The starting design was a 65-residue helical minibinder set against the methylated-DNA--[protein]-cysteine S-methyltransferase of Marinomonas spartinae. All structures and binding outcomes described here were computed, and none was measured.

Target sequence: MTIKEEQLFYVIEQTFLGYCLLVASDKGLCNVSFADDMSALQQELRLTMPRAVLKNVGQYKEGSVIEPYSAWFDCLLDYFSEKGNLRDSSIQYLPLDLQGTVFQRQVWQALQTIPYGETQTYSELAERVGRPNAIRAVANACGANRLAVLIPCHRIVRKGGGLGGYRWGIERKKQLLNRELSCV

Starting binder sequence: MKNKEAEEILETFLKENFDGDDPEEDYDKFLVKMKEIMDKIKDAYGISEEELDEIAENFYDKVDQ

Predicted structure:
Amino acid sequence: MTIKEEQLFYVIEQTFLGYCLLVASDKGLCNVSFADDMSALQQELRLTMPRAVLKNVGQYKEGSVIEPYSAWFDCLLDYFSEKGNLRDSSIQYLPLDLQGTVFQRQVWQALQTIPYGETQTYSELAERVGRPNAIRAVANACGANRLAVLIPCHRIVRKGGGLGGYRWGIERKKQLLNRELSCV
Amino acid sequence: MKNKEAEEILETFLKENFDGDDPEEDYDKFLVKMKEIMDKIKDAYGISEEELDEIAENFYDKVDQ
């Protein structure tokens, strides 16, 4: 039996959060990552998806091959623009290809219920998942998130007011939270 | 197989880097270290990220009781 090659579509674009890597399969968005430079994201793509056939959407002008991926990516890039929609509920309808353990997906689905502009603690998230004693497991699942913003782990903060960690850096977490709080 | 060695390495890391009480303290440092060790294990042993995540979850289930 031959392992079937997975086709993934991607784009790397500059945003107010630095460079952003967007990756999608035929099931939906499977990666949203940030970095300070493009080469770091190119390396991430090669290292984490070594068996996939990778197609850069920016190299295609038109054609059925790039839809719906171009539309999904444009929605996210508009959200990440300096002047993007601060309350854009349309990104919550983007299809997601969640590839994780059963527990991880439970945590990520619970994260999706935290409204724009609100935060919760790791303890509150653990309660929301139905496992109030599993705070470490919940926090680690937050750190395993591969879909920045779409799975809003930036909205989990420490009790007592500290921000806690963020897979893409605490400065980006600050920027996201400040943007959400300044939406008036 | 090499997976057993990868499991022991990750579990040893987790034992050495977990406090018992408050994961919300300094957890961003832990996440950086966790990513580094998982990347090294994936590179050295060719084990999938999903398999490593399952190992970590089993460890957390024992600790978070």

The binder engaged the target mainly through its second and third helices. From helix 2, Pro23 rested on target Ile135 and Arg136, Glu24 hydrogen-bonded to target Ser123 and Lys159, and Tyr27 lay against target Ala139 and Asn140. From helix 3, Asp53 and Glu57 hydrogen-bonded to target Gln104 and Thr101 respectively, Tyr60 covered target Ala137 and Asn140, and Asp61 paired with target Arg131. Binder residues Phe18 and Asp64 also reached target Arg136.

The first mutant, p.Phe18His, ranked about level with the starting design and was not kept. Packing against target Arg136 gave way to a backbone hydrogen bond with the same residue, apparently an even exchange.

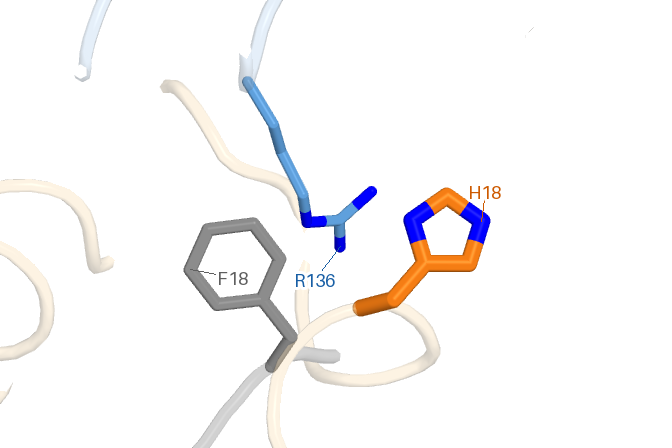
The p.Phe18His site beside target Arg136, with the old side chain in gray, the new one in orange and the target in blue. Only one of the repeated predictions is pictured each time, with dashes for its possible hydrogen bonds; the text counts only contacts that most of the models share.

With p.Glu24Lys, computed binding went down, and the binder could not be placed reliably. Glu24 had hydrogen-bonded to the side chain of target Ser123 and the backbones of target Ser123 and Lys159. A carboxylate accepts such bonds, whereas lysine's amine cannot, and its positive charge probably sat poorly near target Arg158 and Lys159.

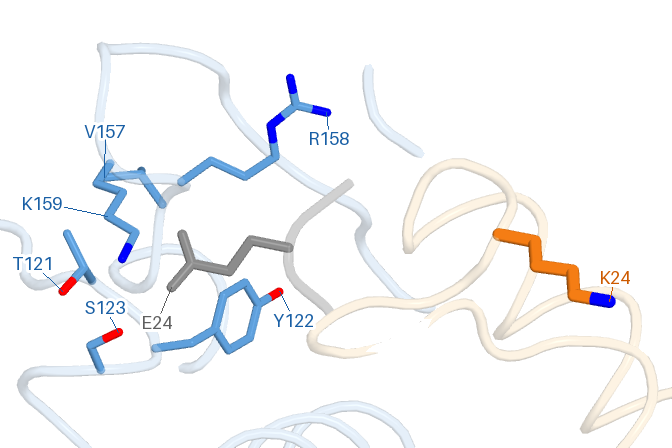
The p.Glu24Lys mutant laid onto the earlier pose, near target Tyr122, Ser123, Arg158 and Lys159.

The mutant p.Asp21Tyr ranked better and became the best design so far. In its loop, Asp21 had only grazed target Arg136, whereas tyrosine packed against it. An aromatic ring offers a broad surface to arginine's flat guanidinium group and aliphatic stem, which may have been worth more than a loosely placed opposite charge.

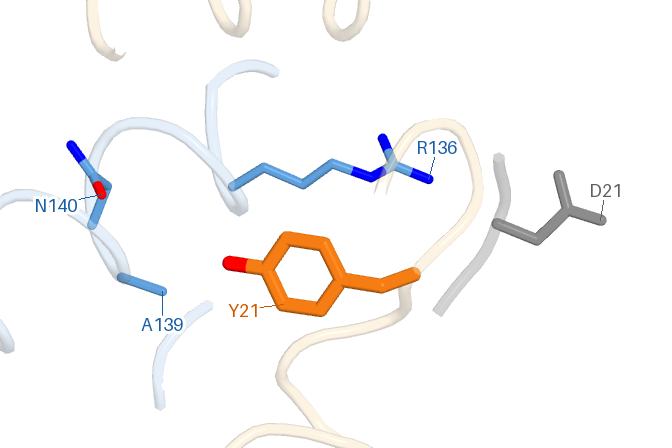
The p.Asp21Tyr site near target Arg136, Ala139 and Asn140, with the old binder laid onto the new pose.

Combining p.Glu49Asp, p.Glu57Gln and p.Asp61Tyr sent computed binding sharply down and left the pose uncertain. Glu49 and Asp61 had formed salt bridges with target Arg167 and Arg131 respectively, while Glu57 had bonded to target Thr101 and leaned on target Phe103. One acid was shortened and two were neutralized, but their separate effects could not be distinguished.

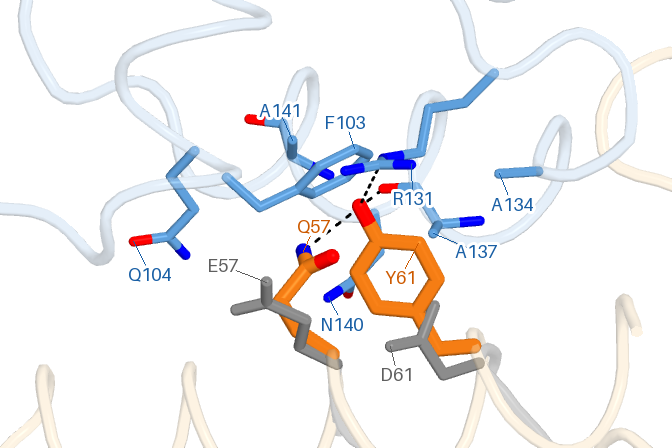
The p.Glu57Gln and p.Asp61Tyr sites near target Phe103, Gln104, Arg131 and Ala137.

For p.Pro23Thr, the ranking was worse. Proline had fitted against target Ile135, Arg136 and Ala139, but threonine kept no lasting contact. The binder shifted, and its Glu24 lost the hydrogen bonds to target Ser123 and Lys159. The rigid, nonpolar ring may therefore have positioned its neighbour as well as providing packing.

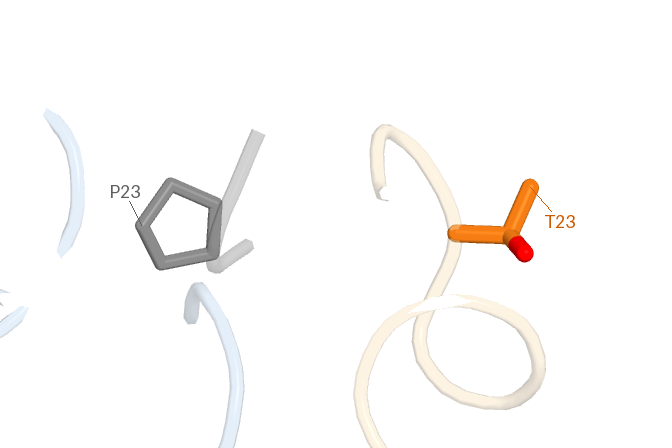
The p.Pro23Thr site, with the old binder laid onto the new pose and no target residue near enough to draw.

Computed binding was essentially unchanged by p.Tyr27Trp, and the mutant was set aside. Tyrosine had packed against target Tyr122, Ala139 and Gly165 and bonded to the backbones of target Ala139 and Gly143. Tryptophan lay along target Arg136, Ala139 and Asn140 without those bonds, and binder Asp64 lost its salt bridge to target Arg136. The larger ring's packing perhaps offset these losses.

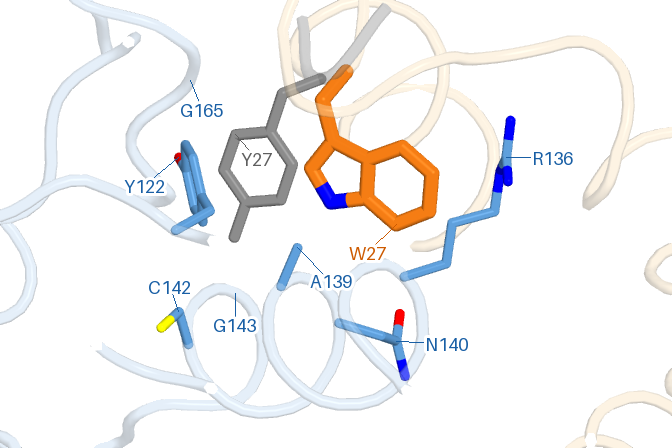
The p.Tyr27Trp site among target Tyr122, Arg136, Ala139, Asn140 and Gly143.

A mutant carrying p.Glu24Phe, p.Glu50Asp and p.Val63Ile ranked worse, with no dependable pose. Glu50 had been marginal to the interface, and Val63 had rested on target Arg136. Both changes were conservative, so the likeliest cause, though not an isolated one, was phenylalanine's inability to reproduce the hydrogen bonds of Glu24.

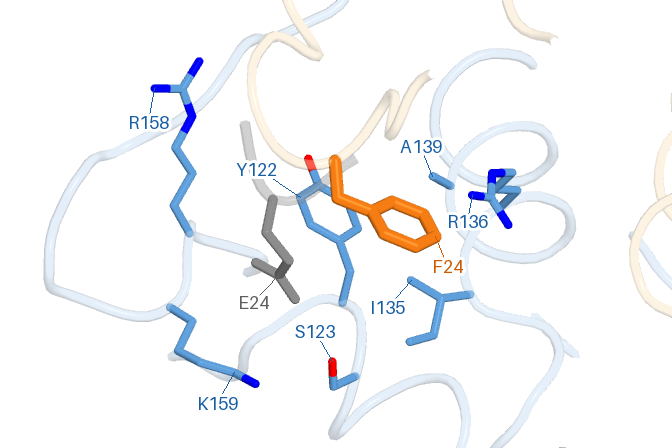
The p.Glu24Phe mutant laid onto the earlier pose, near target Tyr122, Ser123 and Lys159.

Under p.Glu24His, p.Asp53Glu and p.Gln65Asn, computed binding again went down. Histidine lay against target Arg158 and Lys159, making a backbone hydrogen bond to the former, but lacked glutamate's bonds to target Tyr122 and Ser123. Glu53 retained the hydrogen bond to target Gln104 but not aspartate's salt bridge to target Arg146. Binder position 65 stayed clear of the target, so either of the other mutations seemed more likely to be responsible.

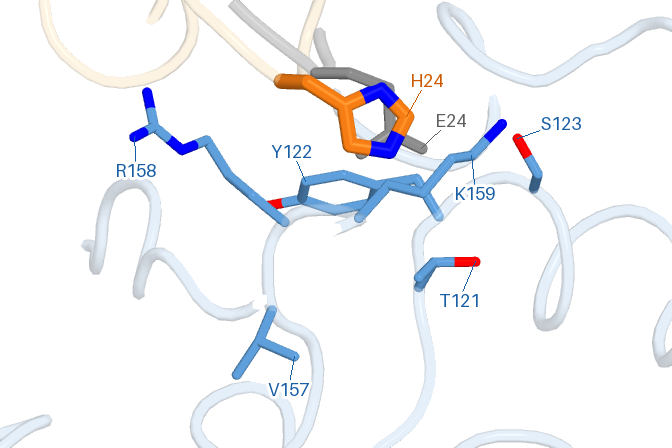
The p.Glu24His site near target Tyr122, Ser123, Arg158 and Lys159.

The combination of p.Glu25Arg, p.Leu31Phe and p.Lys42Phe ranked below the best design so far. Arginine lost the backbone hydrogen bond that Glu25 had made to target Arg158, and Phe42 found no stable partner. Phe31 packed on target Gly143 and Arg167, where leucine had met target Gly165 and Tyr166. Binder Lys35 also came close to target Arg167, so unfavorable positive charge may have contributed in more than one place.

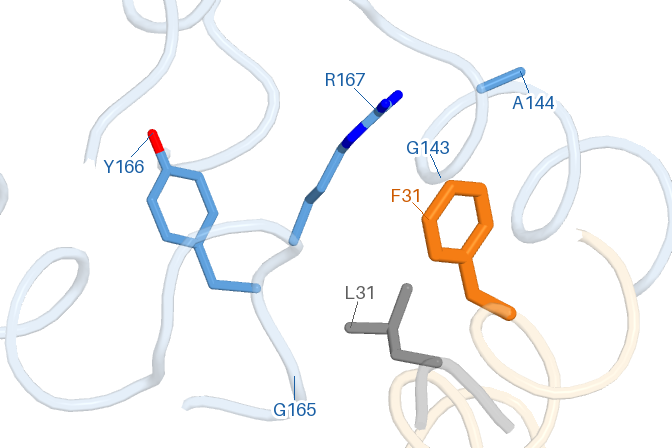
The p.Leu31Phe site beside target Gly143, Gly165, Tyr166 and Arg167.

When p.Tyr27Trp, p.Leu31Phe and p.Asp53Phe were made together, computed binding went up greatly, and all three were carried forward. Trp27 hydrogen-bonded to target Tyr122 and packed against it and target Ala139 and Asn140, while Phe31 again covered target Gly143 and Arg167. Phe53 exchanged aspartate's polar contacts with target Gln104 and Arg146 for packing on target Gly143 and Ala144 and a backbone hydrogen bond to target Asn140.

Glycine and alanine leave a helix surface open to large rings, which plausibly outweighed the loss of bonds from binder Glu24 to target Lys159 and from binder Asp64 to target Arg136. Tryptophan alone had been neutral, but whether the gain came from either phenylalanine or from the rings acting together was unresolved.

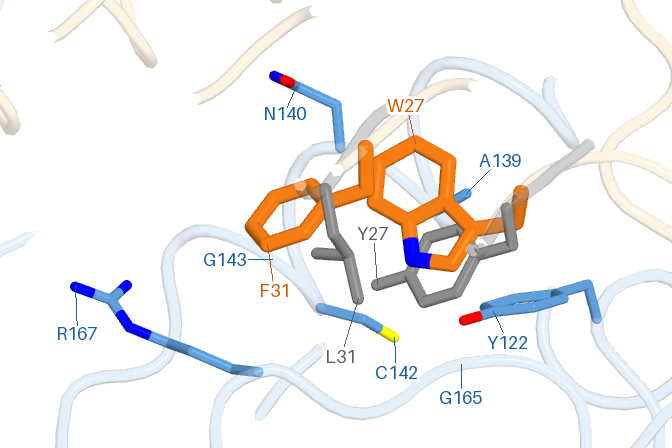
The p.Tyr27Trp and p.Leu31Phe sites near target Tyr122, Ala139, Asn140, Gly143 and Arg167.

On this background, p.Tyr21His ranked far worse. Histidine preserved the backbone hydrogen bond to target Arg136 but not tyrosine's packing. Binder Phe18 also lost its bond to that arginine, and binder Glu24 traded the backbone of target Ser123 for that of target Lys159. As with the earlier aspartate, a smaller, more polar side chain seemed to cover the arginine inadequately.

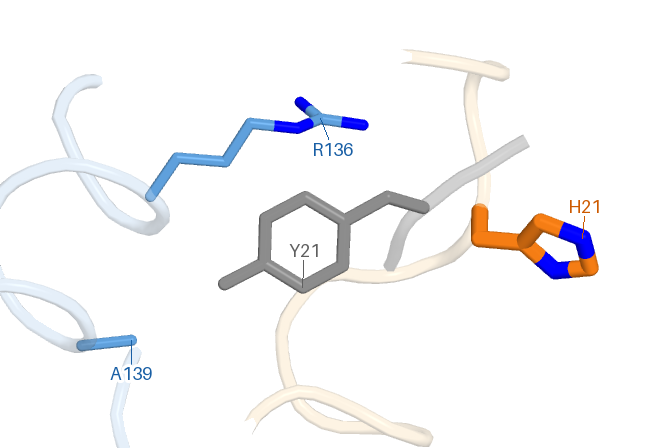
The p.Tyr21His site beside target Arg136 and Ala139.

Computed binding dropped steeply with p.Phe53Met, p.Glu54Tyr and p.Glu57Gln, and no convincing pose emerged. The mutations replaced the ring over target Gly143 and Ala144 and both acids touching target Thr101. Since p.Glu57Gln had also appeared in an earlier mutant without a reliable pose, it was a suspect, although it was never tested alone.

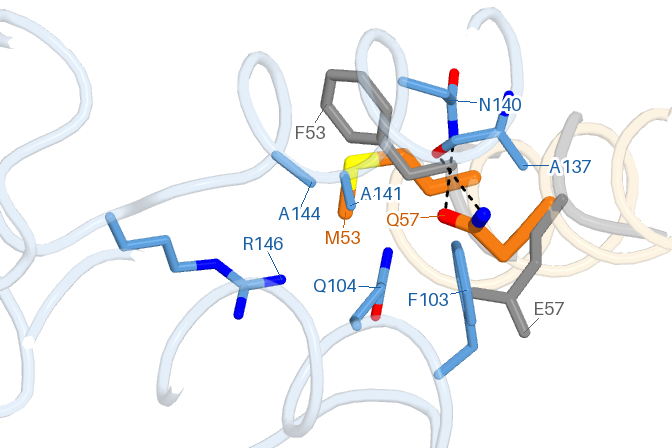
The p.Glu57Gln and p.Phe53Met sites near target Phe103, Gln104, Asn140 and Ala144.

The single mutation p.Phe53Leu produced a far worse ranking. Leucine still reached target Asn140 and Ala144 but no longer covered target Gly143. Elsewhere, binder Tyr21 and Trp27 lost packing on target Arg136 and Asn140 respectively, and added salt bridges from binder Asp28 and Asp64 did not compensate. Hydrophobicity alone appeared insufficient here, with the broad, flat ring probably helping to seat the wider interface.

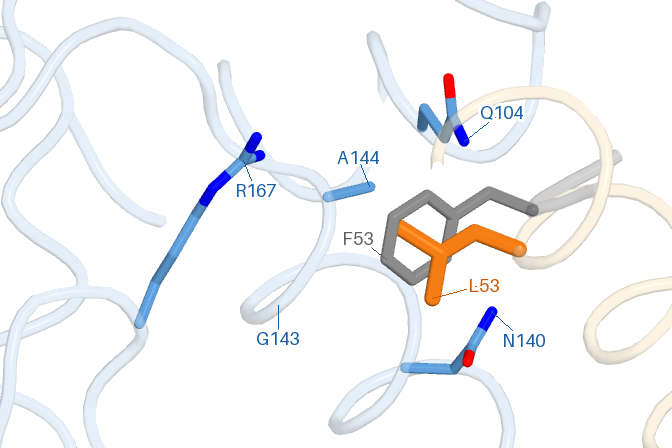
The p.Phe53Leu site near target Asn140, Gly143 and Ala144.

Together, p.Asp28Gln, p.Tyr60Ser and p.Asp61Pro took computed binding far down. Gln28 left target Gly164 and merely brushed the adjoining loop residues. Ser60 lost tyrosine's packing on target Arg136, Ala137 and Asn140, and Pro61 lost the salt bridge to target Arg131. The binder moved, breaking the bonds between its Glu24 and target Ser123. Removing a large ring and putting proline into a helix were both plausible causes.

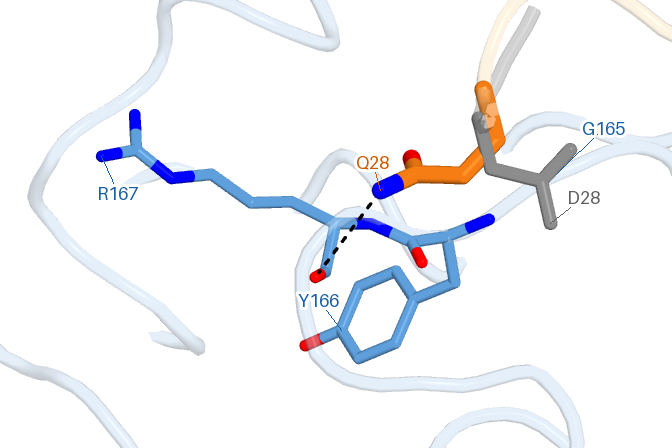
The p.Asp28Gln site near target Gly165, Tyr166 and Arg167, with the old binder laid onto the new pose.

With p.Asp61Leu the design ranked better, and this mutant became the best design so far. Leucine gave up the salt bridge to target Arg131 and settled against target Phe103 and Ala137, while binder Asp64 regained its salt bridge to target Arg136. Covering this nonpolar patch was probably worth more than an ion pair competing with water. The earlier mutants with tyrosine or proline here had thus not shown that the acid was needed.

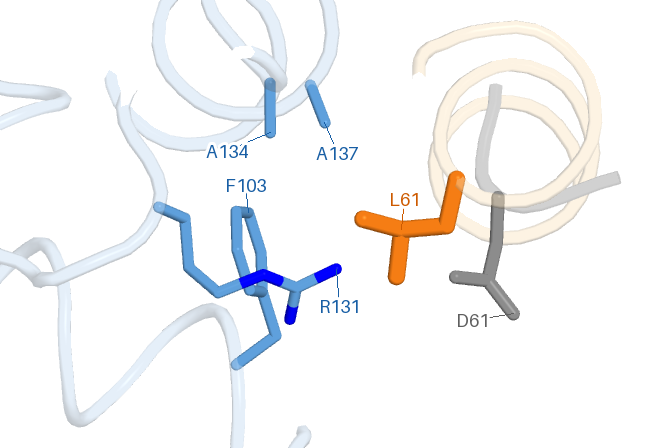
The p.Asp61Leu site among target Phe103, Arg131, Ala134 and Ala137.

A mutant with p.Glu24Arg, p.Asp28Glu and p.Leu61Phe ranked far worse and had no trustworthy pose. Asp28 had been peripheral, but Glu24 had bonded to target Thr121, Tyr122 and Ser123. Reversing its charge echoed the lysine mutant, although phenylalanine might also have been too bulky for leucine's place beside target Phe103.

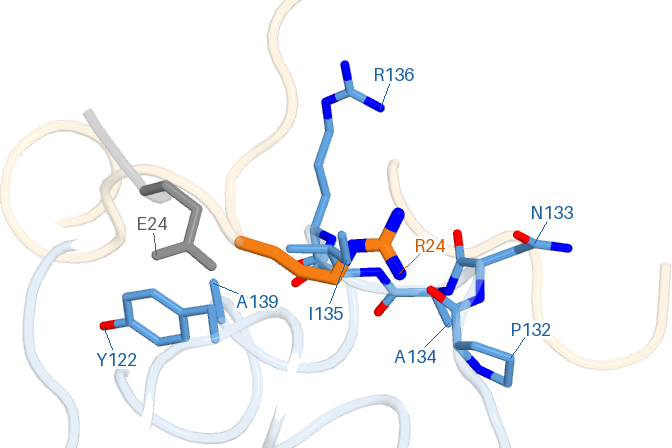
The p.Glu24Arg mutant laid onto the earlier pose, near target Tyr122, Ile135, Arg136 and Ala139.

After p.Lys42Met, computed binding stayed much the same, and the mutation was not adopted. Lysine had made no consistent target contact and methionine only skimmed target Leu47, as might be expected at the edge of the interface.

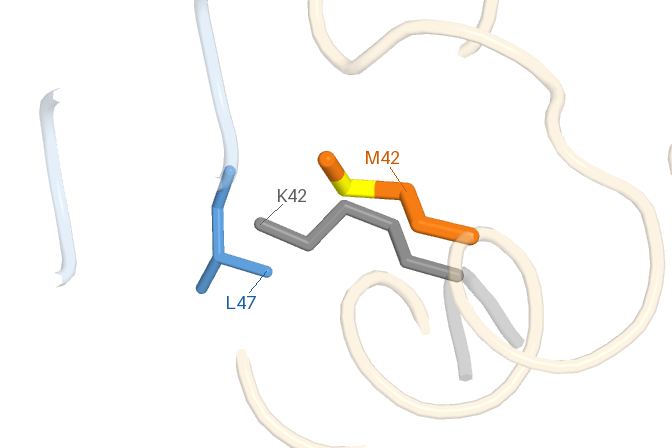
The p.Lys42Met site beside target Leu47.

Joining p.Lys42Met with p.Ile55Val and p.Asp64Glu made computed binding go up, and all three were retained. Neither Met42 nor Val55 held a contact with the target. Glu64 kept aspartate's salt bridge to target Arg136, packed on target Ala134 and Arg136, and hydrogen-bonded to the backbones of target Arg136 and Ala137. Its extra methylene probably helped it reach the start of that helix, where backbone amides welcome a carboxylate. Methionine alone had been neutral, but an indirect contribution from valine could not be excluded.

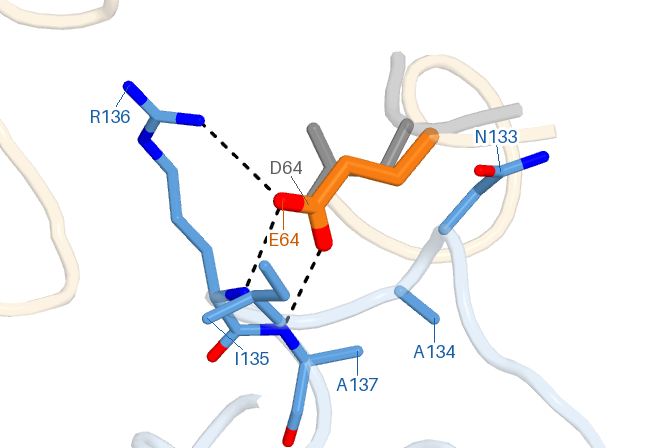
The p.Asp64Glu site beside target Ala134, Arg136 and Ala137.

This mutant was the best design overall, ranking far better than the start and having a confidently predicted interface. It carried p.Asp21Tyr, p.Tyr27Trp, p.Leu31Phe, p.Lys42Met, p.Asp53Phe, p.Ile55Val, p.Asp61Leu and p.Asp64Glu.

Final binder sequence: MKNKEAEEILETFLKENFDGYDPEEDWDKFFVKMKEIMDKIMDAYGISEEELFEVAENFYLKVEQ

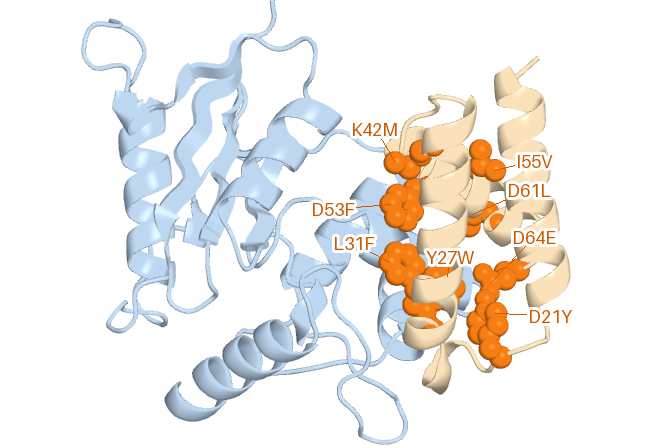
The final complex, with the target in pale blue, the binder in pale orange and the side chains that differ from the start as orange spheres.

Overall, the predictions favored broad nonpolar coverage of the target helix from Ile135 to Ala144. The clearest preferences in the binder were tyrosine at 21 against target Arg136, proline at 23 beside target Ile135, phenylalanine at 53 over target Gly143 and Ala144, and leucine at 61 against target Phe103 and Ala137. Aromatic rings at binder positions 27, 31 and 60 completed this surface, though their individual value was less certain.

Around that surface, the predictions favored well-placed acids, above all binder Glu24 at target Ser123 and, on evidence from combined mutations only, binder Glu57 at target Thr101 and binder Glu64 at target Arg136. They argued against replacing Glu24, especially with a positive residue, against shrinking the rings at binder positions 21 and 53, and against exchanging Pro23 for a polar side chain. Despite the target's many arginines, extra salt bridges did not ensure better computed binding, and at binder positions 21 and 61 a side chain that packed well was preferred to an acid.